# Substitutions in a minibinder directed at a Nitrosocosmicus Rpp14/Pop5 family protein

Target, an Rpp14/Pop5 family protein from Nitrosocosmicus: MTLNKQKFRYISVYFPDYSSFGSEYFFKEFSSKYVELFGSIEFSNSLCRIIKNREPINDLLILKCKLDSVASALVSLYLLNHKSIVVSISGTIRQVKKKSHIFRSNFCESSLSSTKL

Starting minibinder, 68 residues: SSMSSDIDDIIDIILALILYERGQRLAEEFEKELKKNEKKGSKEERQKLAKKYVKEFEEIIEEIEANG

In silico complex, binder last:
Amino acid sequence: MTLNKQKFRYISVYFPDYSSFGSEYFFKEFSSKYVELFGSIEFSNSLCRIIKNREPINDLLILKCKLDSVASALVSLYLLNHKSIVVSISGTIRQVKKKSHIFRSNFCESSLSSTKL
Amino acid sequence: SSMSSDIDDIIDIILALILYERGQRLAEEFEKELKKNEKKGSKEERQKLAKKYVKEFEEIIEEIEANG
């Protein structure tokens, strides 16, 4: 029983340059690449947006877009000049936040416990 | 949460990282083919090429969603 409505996906992206550039810069670069590859009409229809997070996870952002546009969004993300890593894609923001925390805890933060000068 | 649940989530992240590397190589191939076809190809050839790679990325998306 499928509802006839737009479906969205949330994409968790690790952007290690986030603290230097921020989400607005990231989205500008992302949208520019998307438009270059697929055109401005396709981008407008994708409804791509950065989701503002009350509890930000360092260097991780959440991109929301229509389900039909996820593949184009991924291509655009992979072709950005600044390297970024897709961590998770889900139909719920709670699931992508959960995976983002696990990624940070296991692949980003575990090496910091030994940092000494 | 249980130990097996935490391990499953970690495995899902590792699989996503593997799919990311696969996706990066695919995107680089796509970019190379786009550059070859900008001088010779029509808009129709570019659209056909984009649809080919979008389908391959849809496979990566389904694998990531299955893990997440």
């Amino acid at each position: 029983m499928t509802l006839n409505k737009q479906k969205f996906r949330y994409i968790s992206v690790y952007f290690p340059d986030y603290s230097s550039f921020g989400s607005e810069y990231f989205f500008k670069e992302f949208s520019s690449k998307y438009v270059e590859l697929f055109g401005s009409i396709e981008f407008s229809n994708s409804l791509c947006r950065i989701i503002k997070n009350r509890e930000p996870i360092n260097d991780l952002l959440i991109l929301k877009c229509k389900l039909d546009s996820v593949a184009s969004a991924l291509v655009s993300l992979y072709l950005l000049n600044h390297k970024s890593i897709v961590v998770s894609i889900s139909g719920t923001i709670r699931q992508v936040k959960k995976k983002s925390h696990i990624f940070r805890s296991n692949f980003c933060e575990s090496s910091l416990s030994s940092t000494k000068l | 949460s249980s130990m097996s649940s935490d391990i499953d989530d970690i495995i899902d992240i590792i699989l996503a990282l593997i799919l990311y590397e696969r996706g990066q190589r695919l995107a680089e191939e796509f970019e190379k083919e786009l550059k070859k076809n900008e001088k010779k190809g029509s808009k129709e050839e570019r659209q056909k090429l984009a649809k080919k790679y979008v389908k391959e990325f849809e496979e990566i998306i389904e694998e990531i969603e299955a893990n997440g």

The site comprised target helices bearing Leu37, Phe38, Val70 to Leu79 and Lys99 to Phe107, together with the strand from Ile85 to Ile89 and the loop before it. The binder had two helices, and its starting sequence could not be placed reliably on the target. All structures and binding changes described here were computed rather than measured. Each trial altered the best binder then available, termed the parent, and was compared with it.

Trial 1. Val54Lys put a positive charge on binder helix 2, replacing a valine with no assignable target contacts. For this variant, the predicted strength of binding stayed about the same. Its position on the target remained uncertain, and the starting design was kept as the parent.

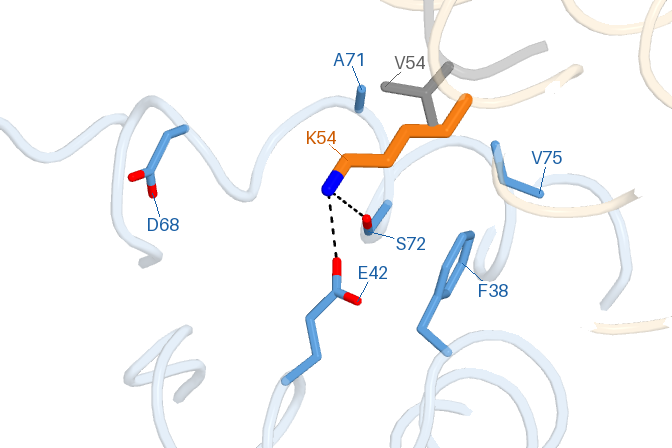
Val54Lys, with the old side chain in gray, the new one in orange, and target residues including Phe38, Glu42 and Ala71 in blue. The close-ups each come from a single predicted structure, whose polar contacts are dashed; some don't hold up in repeat predictions, and the text doesn't count them.

Trial 2. Phe57Leu/Ile61Val reduced the size of two hydrophobic side chains on helix 2, neither with a defined partner. Relative to the parent, modelled binding was essentially unchanged. No dependable binding mode emerged, and neither substitution was retained.

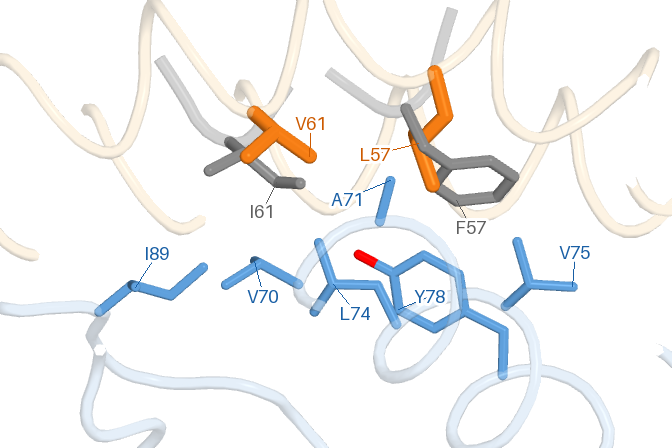
Phe57Leu/Ile61Val near target Val70, Ala71, Leu74, Val75, Tyr78 and Ile89.

Trial 3. Glu65Phe/Gly68Ser exchanged an acid for an aromatic ring and gave the last residue a hydroxyl group, in a region whose contacts were unresolved. The resulting design was predicted to bind about as tightly as the parent. Its placement was still ambiguous, and both substitutions were dropped.

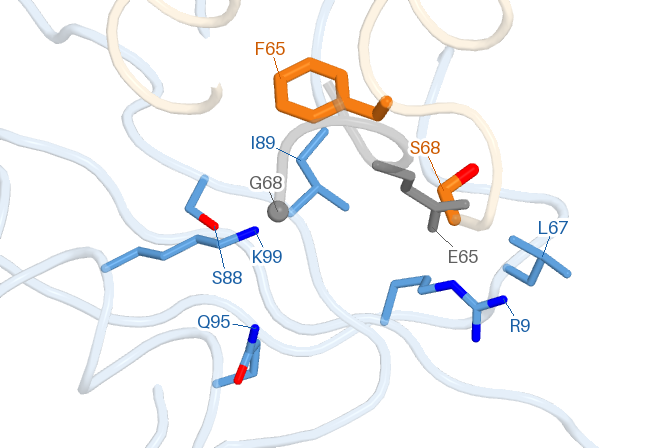
Glu65Phe/Gly68Ser near target Arg9, Leu67, Ile89 and Gln95.

Trial 4. Leu19Met replaced a branched side chain on helix 1, also without known partners, with a more flexible one. The computed strength of binding persisted at about its former level. This conservative exchange left the binder's orientation unsettled and was not kept.

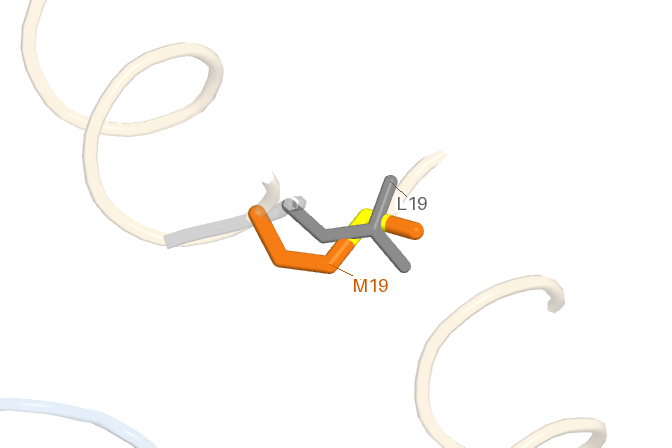
Leu19Met, with no target residue close enough to be drawn.

Trial 5. Gln24Lys/Phe57Met changed one residue on each helix, neither with established contacts. Predicted binding remained comparable to that of the parent. Contacts could nevertheless be assigned in the variant: Lys24 lay against target Tyr78, and Met57 against target Ala71, Leu74 and Val75. They brought no evident advantage, and the parent stood.

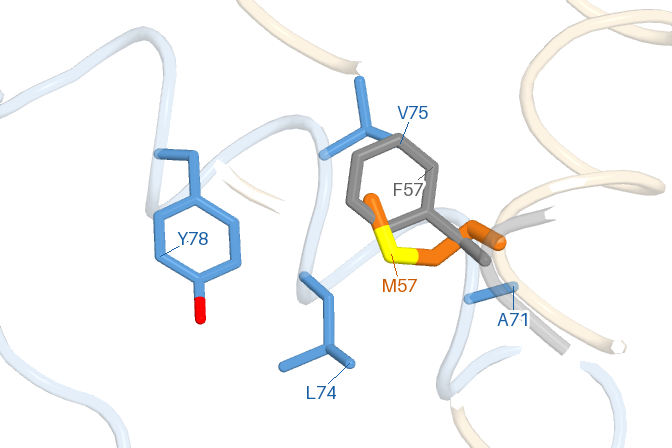
Phe57Met near target Ala71, Leu74, Val75 and Tyr78.

Trial 6. Ala50Arg/Ile64Phe enlarged two helix 2 residues that had no defined partners in the parent. The resulting design was predicted to bind far more tightly and became the parent. Arg50 hydrogen-bonded to the backbone of target Leu37 and rested on target Phe38, while Phe64 covered target Val86, Val87, Ser88 and Ile89. A long hydrogen-bond donor and a broad hydrophobic ring may have anchored the helix at well-separated points, although their individual contributions were not resolved.

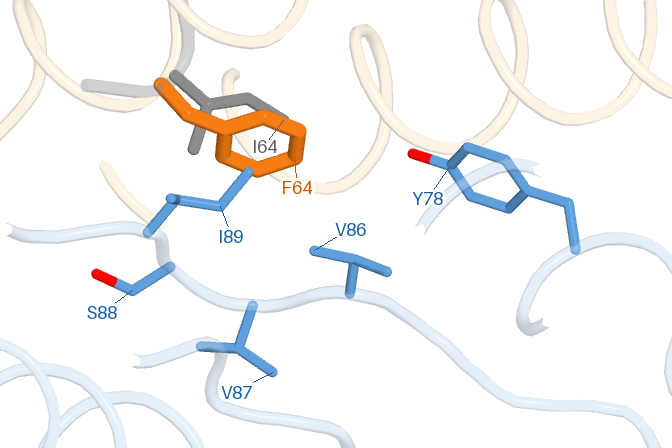
Ile64Phe near target Tyr78 and Val86 to Ile89.

Trial 7. Glu44Lys/Gly68Gln reversed a charge that had no persistent target contact and replaced the terminal glycine, whose backbone hydrogen-bonded to target Gln95. The predicted strength of binding grew, and both substitutions were carried forward. Gln68 formed hydrogen bonds with target Gln95 and the backbone of target Ile89, whereas Lys44 found no stable partner. An amide is well suited to exposed strand backbone, but a longer-range effect of the charge reversal could not be excluded.

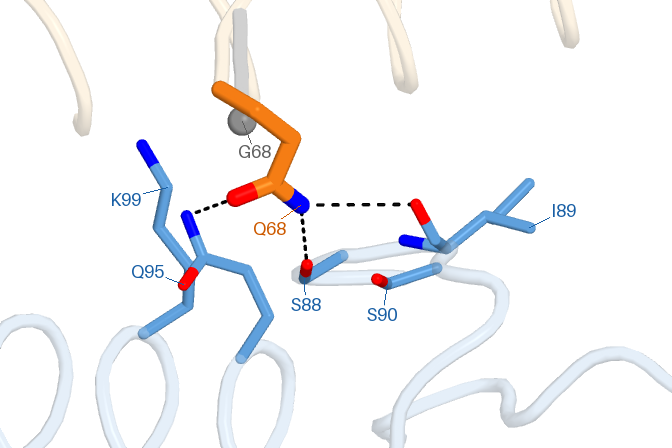
Gly68Gln near target Ser88, Ile89, Ser90, Gln95 and Lys99.

Trial 8. Phe30Tyr/Glu65Lys added a hydroxyl to a ring seated against target Leu37, Phe38 and Val75, and reversed a charge paired with target Arg9. Relative to the parent, modelled binding deteriorated sharply, and the variant was rejected. Tyr30 kept the ring's partners and hydrogen-bonded to the target Leu37 backbone, but Lys65 lost the salt bridge and only grazed target Leu67. Binder Val54 and Phe57 also lost contact with target Ala71. Either a polar group in a hydrophobic patch or the broken charge pair could have been responsible.

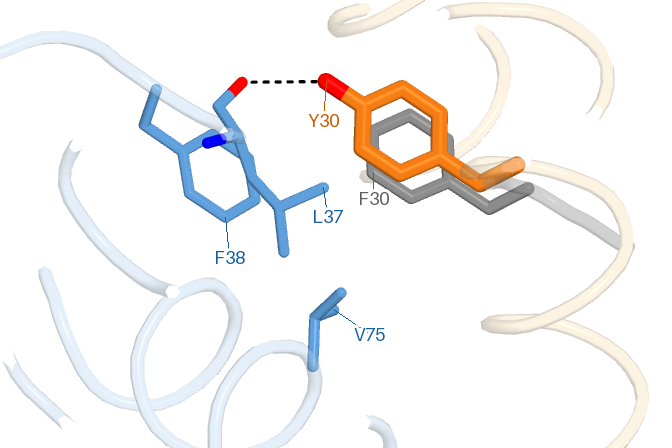
Phe30Tyr near target Leu37, Phe38 and Val75.

Trial 9. Phe30Met, made alone, removed the same ring from its place against target Leu37, Phe38 and Val75. The resulting design was predicted to bind far more loosely and was discarded. Met30 reached only target Val75, and binder Glu31 lost its salt bridge to target Lys33. A new bridge from binder Asp9 to target Lys98 did not compensate. A slender, flexible chain apparently could not span the patch as the ring had.

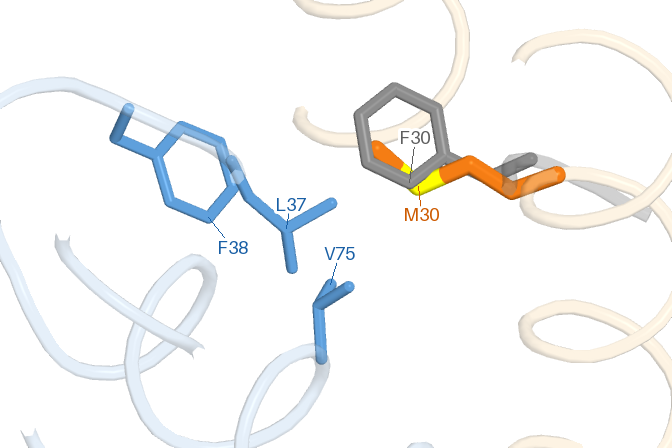
Phe30Met near target Leu37, Phe38 and Val75.

Trial 10. Phe64His/Glu65Ile replaced the ring lying along target Val86 to Ile89 and the acid paired with target Arg9. The computed strength of binding shrank greatly, so the parent was retained. His64 made no lasting target contact, Ile65 touched target Ile89, and binder Gln68 lost its hydrogen bond to that residue's backbone. The smaller, more polar histidine probably suited the largely hydrophobic strand poorly. As in trial 8, however, the salt bridge to Arg9 disappeared at the same time.

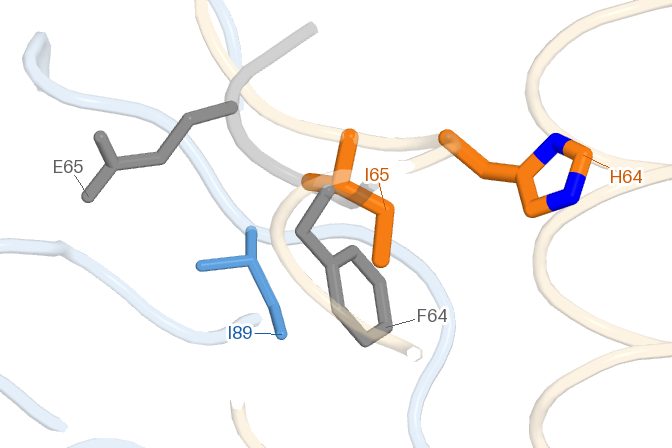
Phe64His/Glu65Ile near target Ile89, with the old binder laid onto the new pose.

Trial 11. Ile13Phe/Leu19Phe introduced two rings on helix 1, where Ile13 had contacted target Ile102, Phe103 and Asn106, and Leu19 had only brushed target Tyr78. Predicted binding deteriorated relative to the parent, and neither substitution was kept. Phe13 met target Phe103 and Phe107, and Phe19 met target Val86 and Ile89. Meanwhile, binder Leu17 lost target Phe107 and binder Phe64 lost target Val86, suggesting that the added bulk competed for surface already covered.

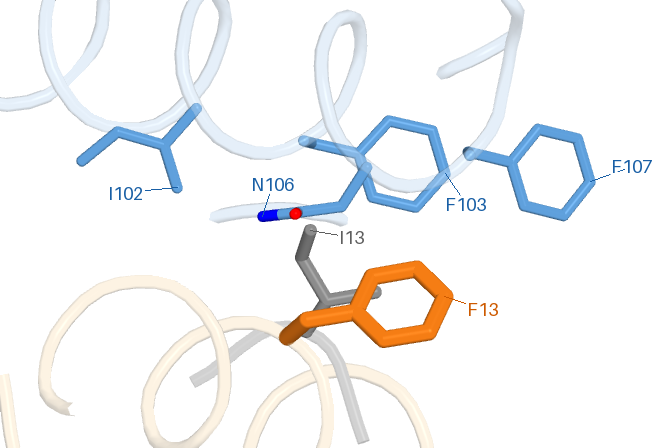
Ile13Phe near target Ile102, Phe103, Asn106 and Phe107.

Trial 12. Tyr20Lys replaced a helix 1 ring that lay against target Tyr78, Ser84 and Ile85 and hydrogen-bonded to the Ser84 backbone. The resulting design was predicted to be a far tighter binder and became the parent. Lys20 preserved that packing, added target Lys83 and hydrogen-bonded to the backbone of target His82. Binder Gln24 also engaged target Tyr78 and His82. Lysine probably suited this loop because its hydrocarbon stem could pack while its amine reached backbone carbonyls, and its narrower shape may have let the helix settle closer.

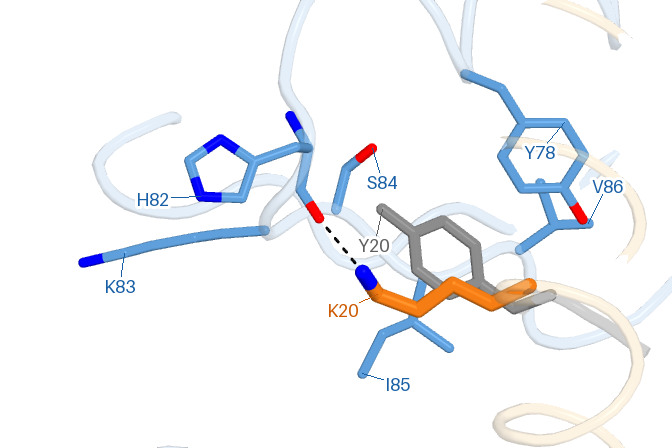
Tyr20Lys near target Tyr78 and His82 to Val86.

Trial 13. Phe64Met/Gln68His replaced the ring contacting target Val86, Val87 and Ile89 and the amide bonded to target Gln95 and the Ile89 backbone. The modelled strength of binding fell, and the variant was set aside. Met64 kept target Val86 and Ile89 but not Val87, while His68 lost the hydrogen bonds and made only marginal contact with target Lys99. Reduced strand coverage, lost polar contacts or both may have accounted for the decline.

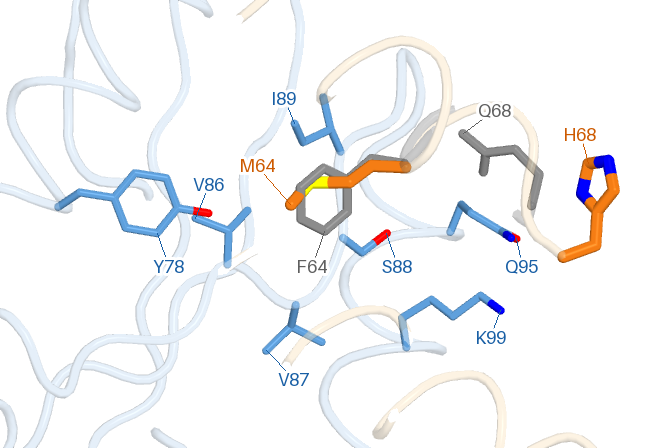
Phe64Met/Gln68His near target Val86 to Ile89, Gln95 and Lys99.

Trial 14. Val54Lys/Phe57Met altered a valine touching target Ala71 and a ring touching target Ala71, Leu74, Val75 and Tyr78. Relative to the parent, predicted binding improved, and the pair was adopted. Lys54 lay along target Phe38 and formed a salt bridge with target Glu42. Met57 retained target Ala71 and Val75, and binder Leu19 gained target Leu74 and Val86. The charge pair and the repacking may both have contributed. Neither substitution had helped in trials 1 and 5, possibly because that parent lacked a settled binding mode.

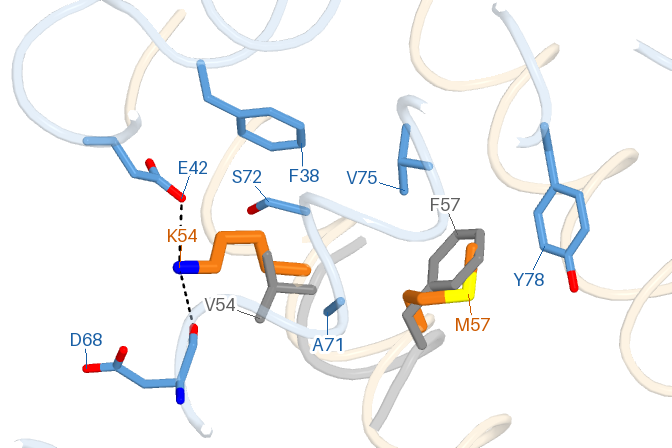
Val54Lys/Phe57Met near target Phe38, Glu42, Ala71, Val75 and Tyr78.

Trial 15. Ala16Met/Lys54Leu enlarged an alanine at the fringe of target Ile85 to Val87 and removed the lysine engaging target Phe38 and Glu42. The resulting design was expected to bind more loosely than the parent and was not retained. Met16 reached target Val87, and Leu54 contacted target Phe38, Ala71 and Ser72. This packing seemingly did not repay the loss of the salt bridge, although Met16 may also have disturbed helix 1, where Lys20 lost a hydrogen bond to the target Ser84 backbone.

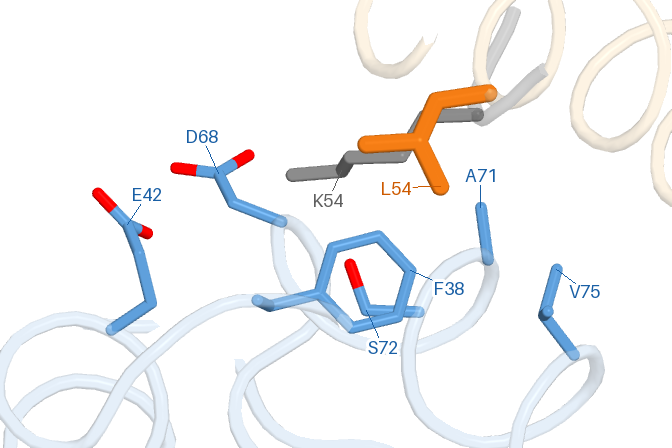
Lys54Leu near target Phe38, Glu42, Ala71 and Ser72.

Trial 16. Glu31Asp shortened an acid that paired with target Lys33, touched target Leu79 and sat near the like charge of target Glu36. The computed strength of binding held about level, and the parent stayed. Asp31 lost the salt bridge but kept the other neighbours. That bridge was probably worth little, as is common for charge pairs exposed to water.

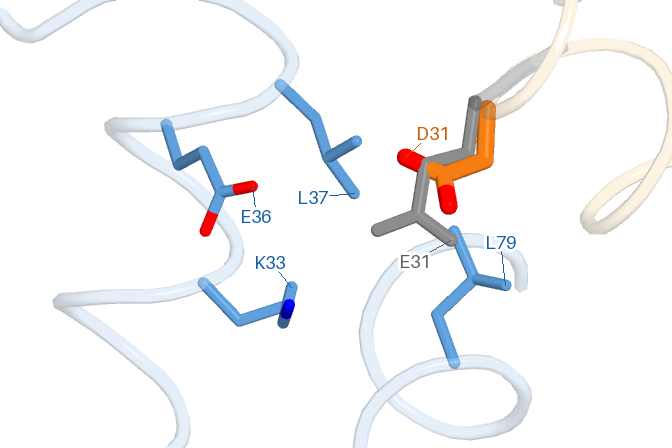
Glu31Asp near target Lys33, Glu36, Leu37 and Leu79.

Trial 17. Arg50Glu/Ile61Val reversed the charge engaging target Phe38 and the Leu37 backbone, and trimmed a side chain set among target Val70, Ala71, Leu74 and Ile89. Modelled binding persisted essentially unchanged, and the substitutions were not adopted. Glu50 stayed on target Phe38 but lost the hydrogen bond and lay near the negative charge of target Glu42. Val61 kept only target Val70 and Ile89. Binder Arg46 formed hydrogen bonds to the backbone of target Glu36 and Leu37, which may have offset these losses.

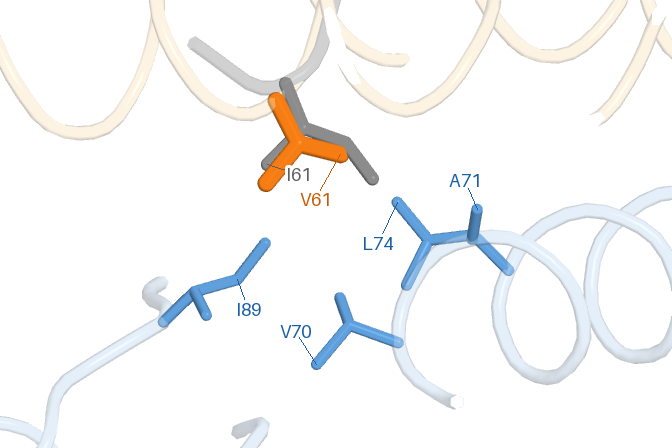
Ile61Val near target Val70, Ala71, Leu74 and Ile89.

Trial 18. Arg50Met placed an uncharged chain where arginine had contacted target Phe38 and the Leu37 backbone. The resulting design was predicted to be a looser binder and was rejected. Met50 kept only the packing, binder Leu19 lost target Leu74 and Val86, and binder Lys20 lost its bond to target Ser84. Binder Arg46 again took over the hydrogen bond to target Leu37. Because glutamate had been tolerated at position 50 alongside Ile61Val, the contacts at this position did not fully explain the result.

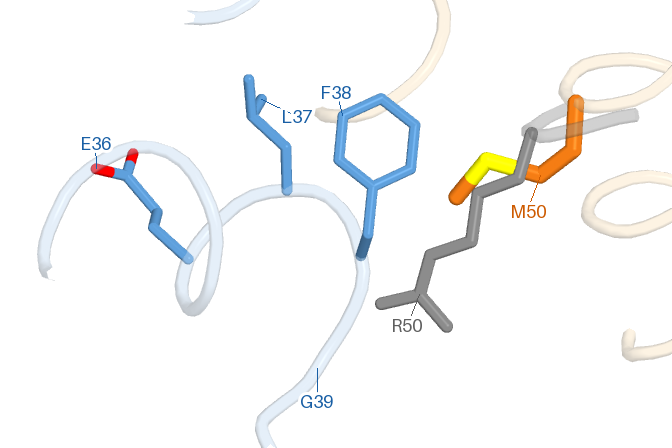
Arg50Met near target Glu36, Leu37, Phe38 and Gly39.

The best design overall came from trial 14 and carried Tyr20Lys/Glu44Lys/Ala50Arg/Val54Lys/Phe57Met/Ile64Phe/Gly68Gln. Its interface was modelled with confidence, and it was predicted to bind far more tightly than the starting design.

Final sequence: SSMSSDIDDIIDIILALILKERGQRLAEEFEKELKKNEKKGSKKERQKLRKKYKKEMEEIIEEFEANQ

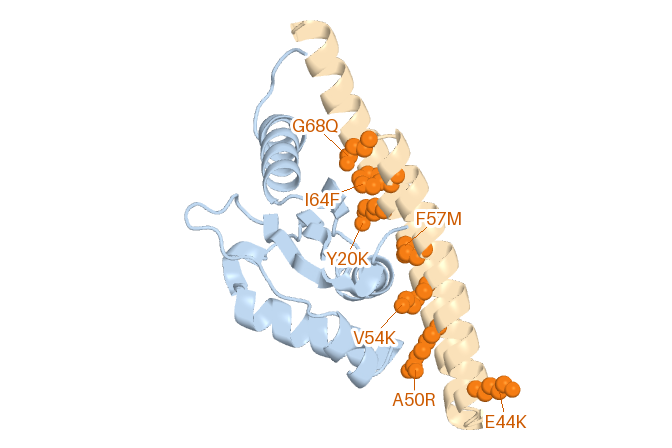
The final complex, with the target in pale blue, the binder in pale orange and side chains that differ from the start as orange spheres.

The predictions favored a hydrophobic binding face bordered by side chains able to hydrogen-bond to the target backbone. The clearest evidence, from single substitutions, supported phenylalanine at binder position 30, against target Leu37, Phe38 and Val75, and lysine at position 20, against the target loop from His82 to Ser84. Paired substitutions supported phenylalanine at 64 and glutamine at 68 along the target strand, and lysine at 54 beside target Glu42 together with methionine at 57 on target Ala71 and Val75. Arginine was preferred to methionine at 50, although glutamate was tolerated there in combination with valine at 61. Either acid served at 31.

Predicted binding suffered in variants that replaced binder Phe30 or Phe64, removed the Glu65 charge facing target Arg9, added bulk at positions 13, 16 and 19, or exchanged Lys54 for leucine. Of these changes, only Phe30Met was tested alone, so the others are best avoided provisionally. Overall, the predictions favored keeping the aromatic anchors and using long polar side chains to reach backbone and complementary charge, over adding further hydrophobic bulk.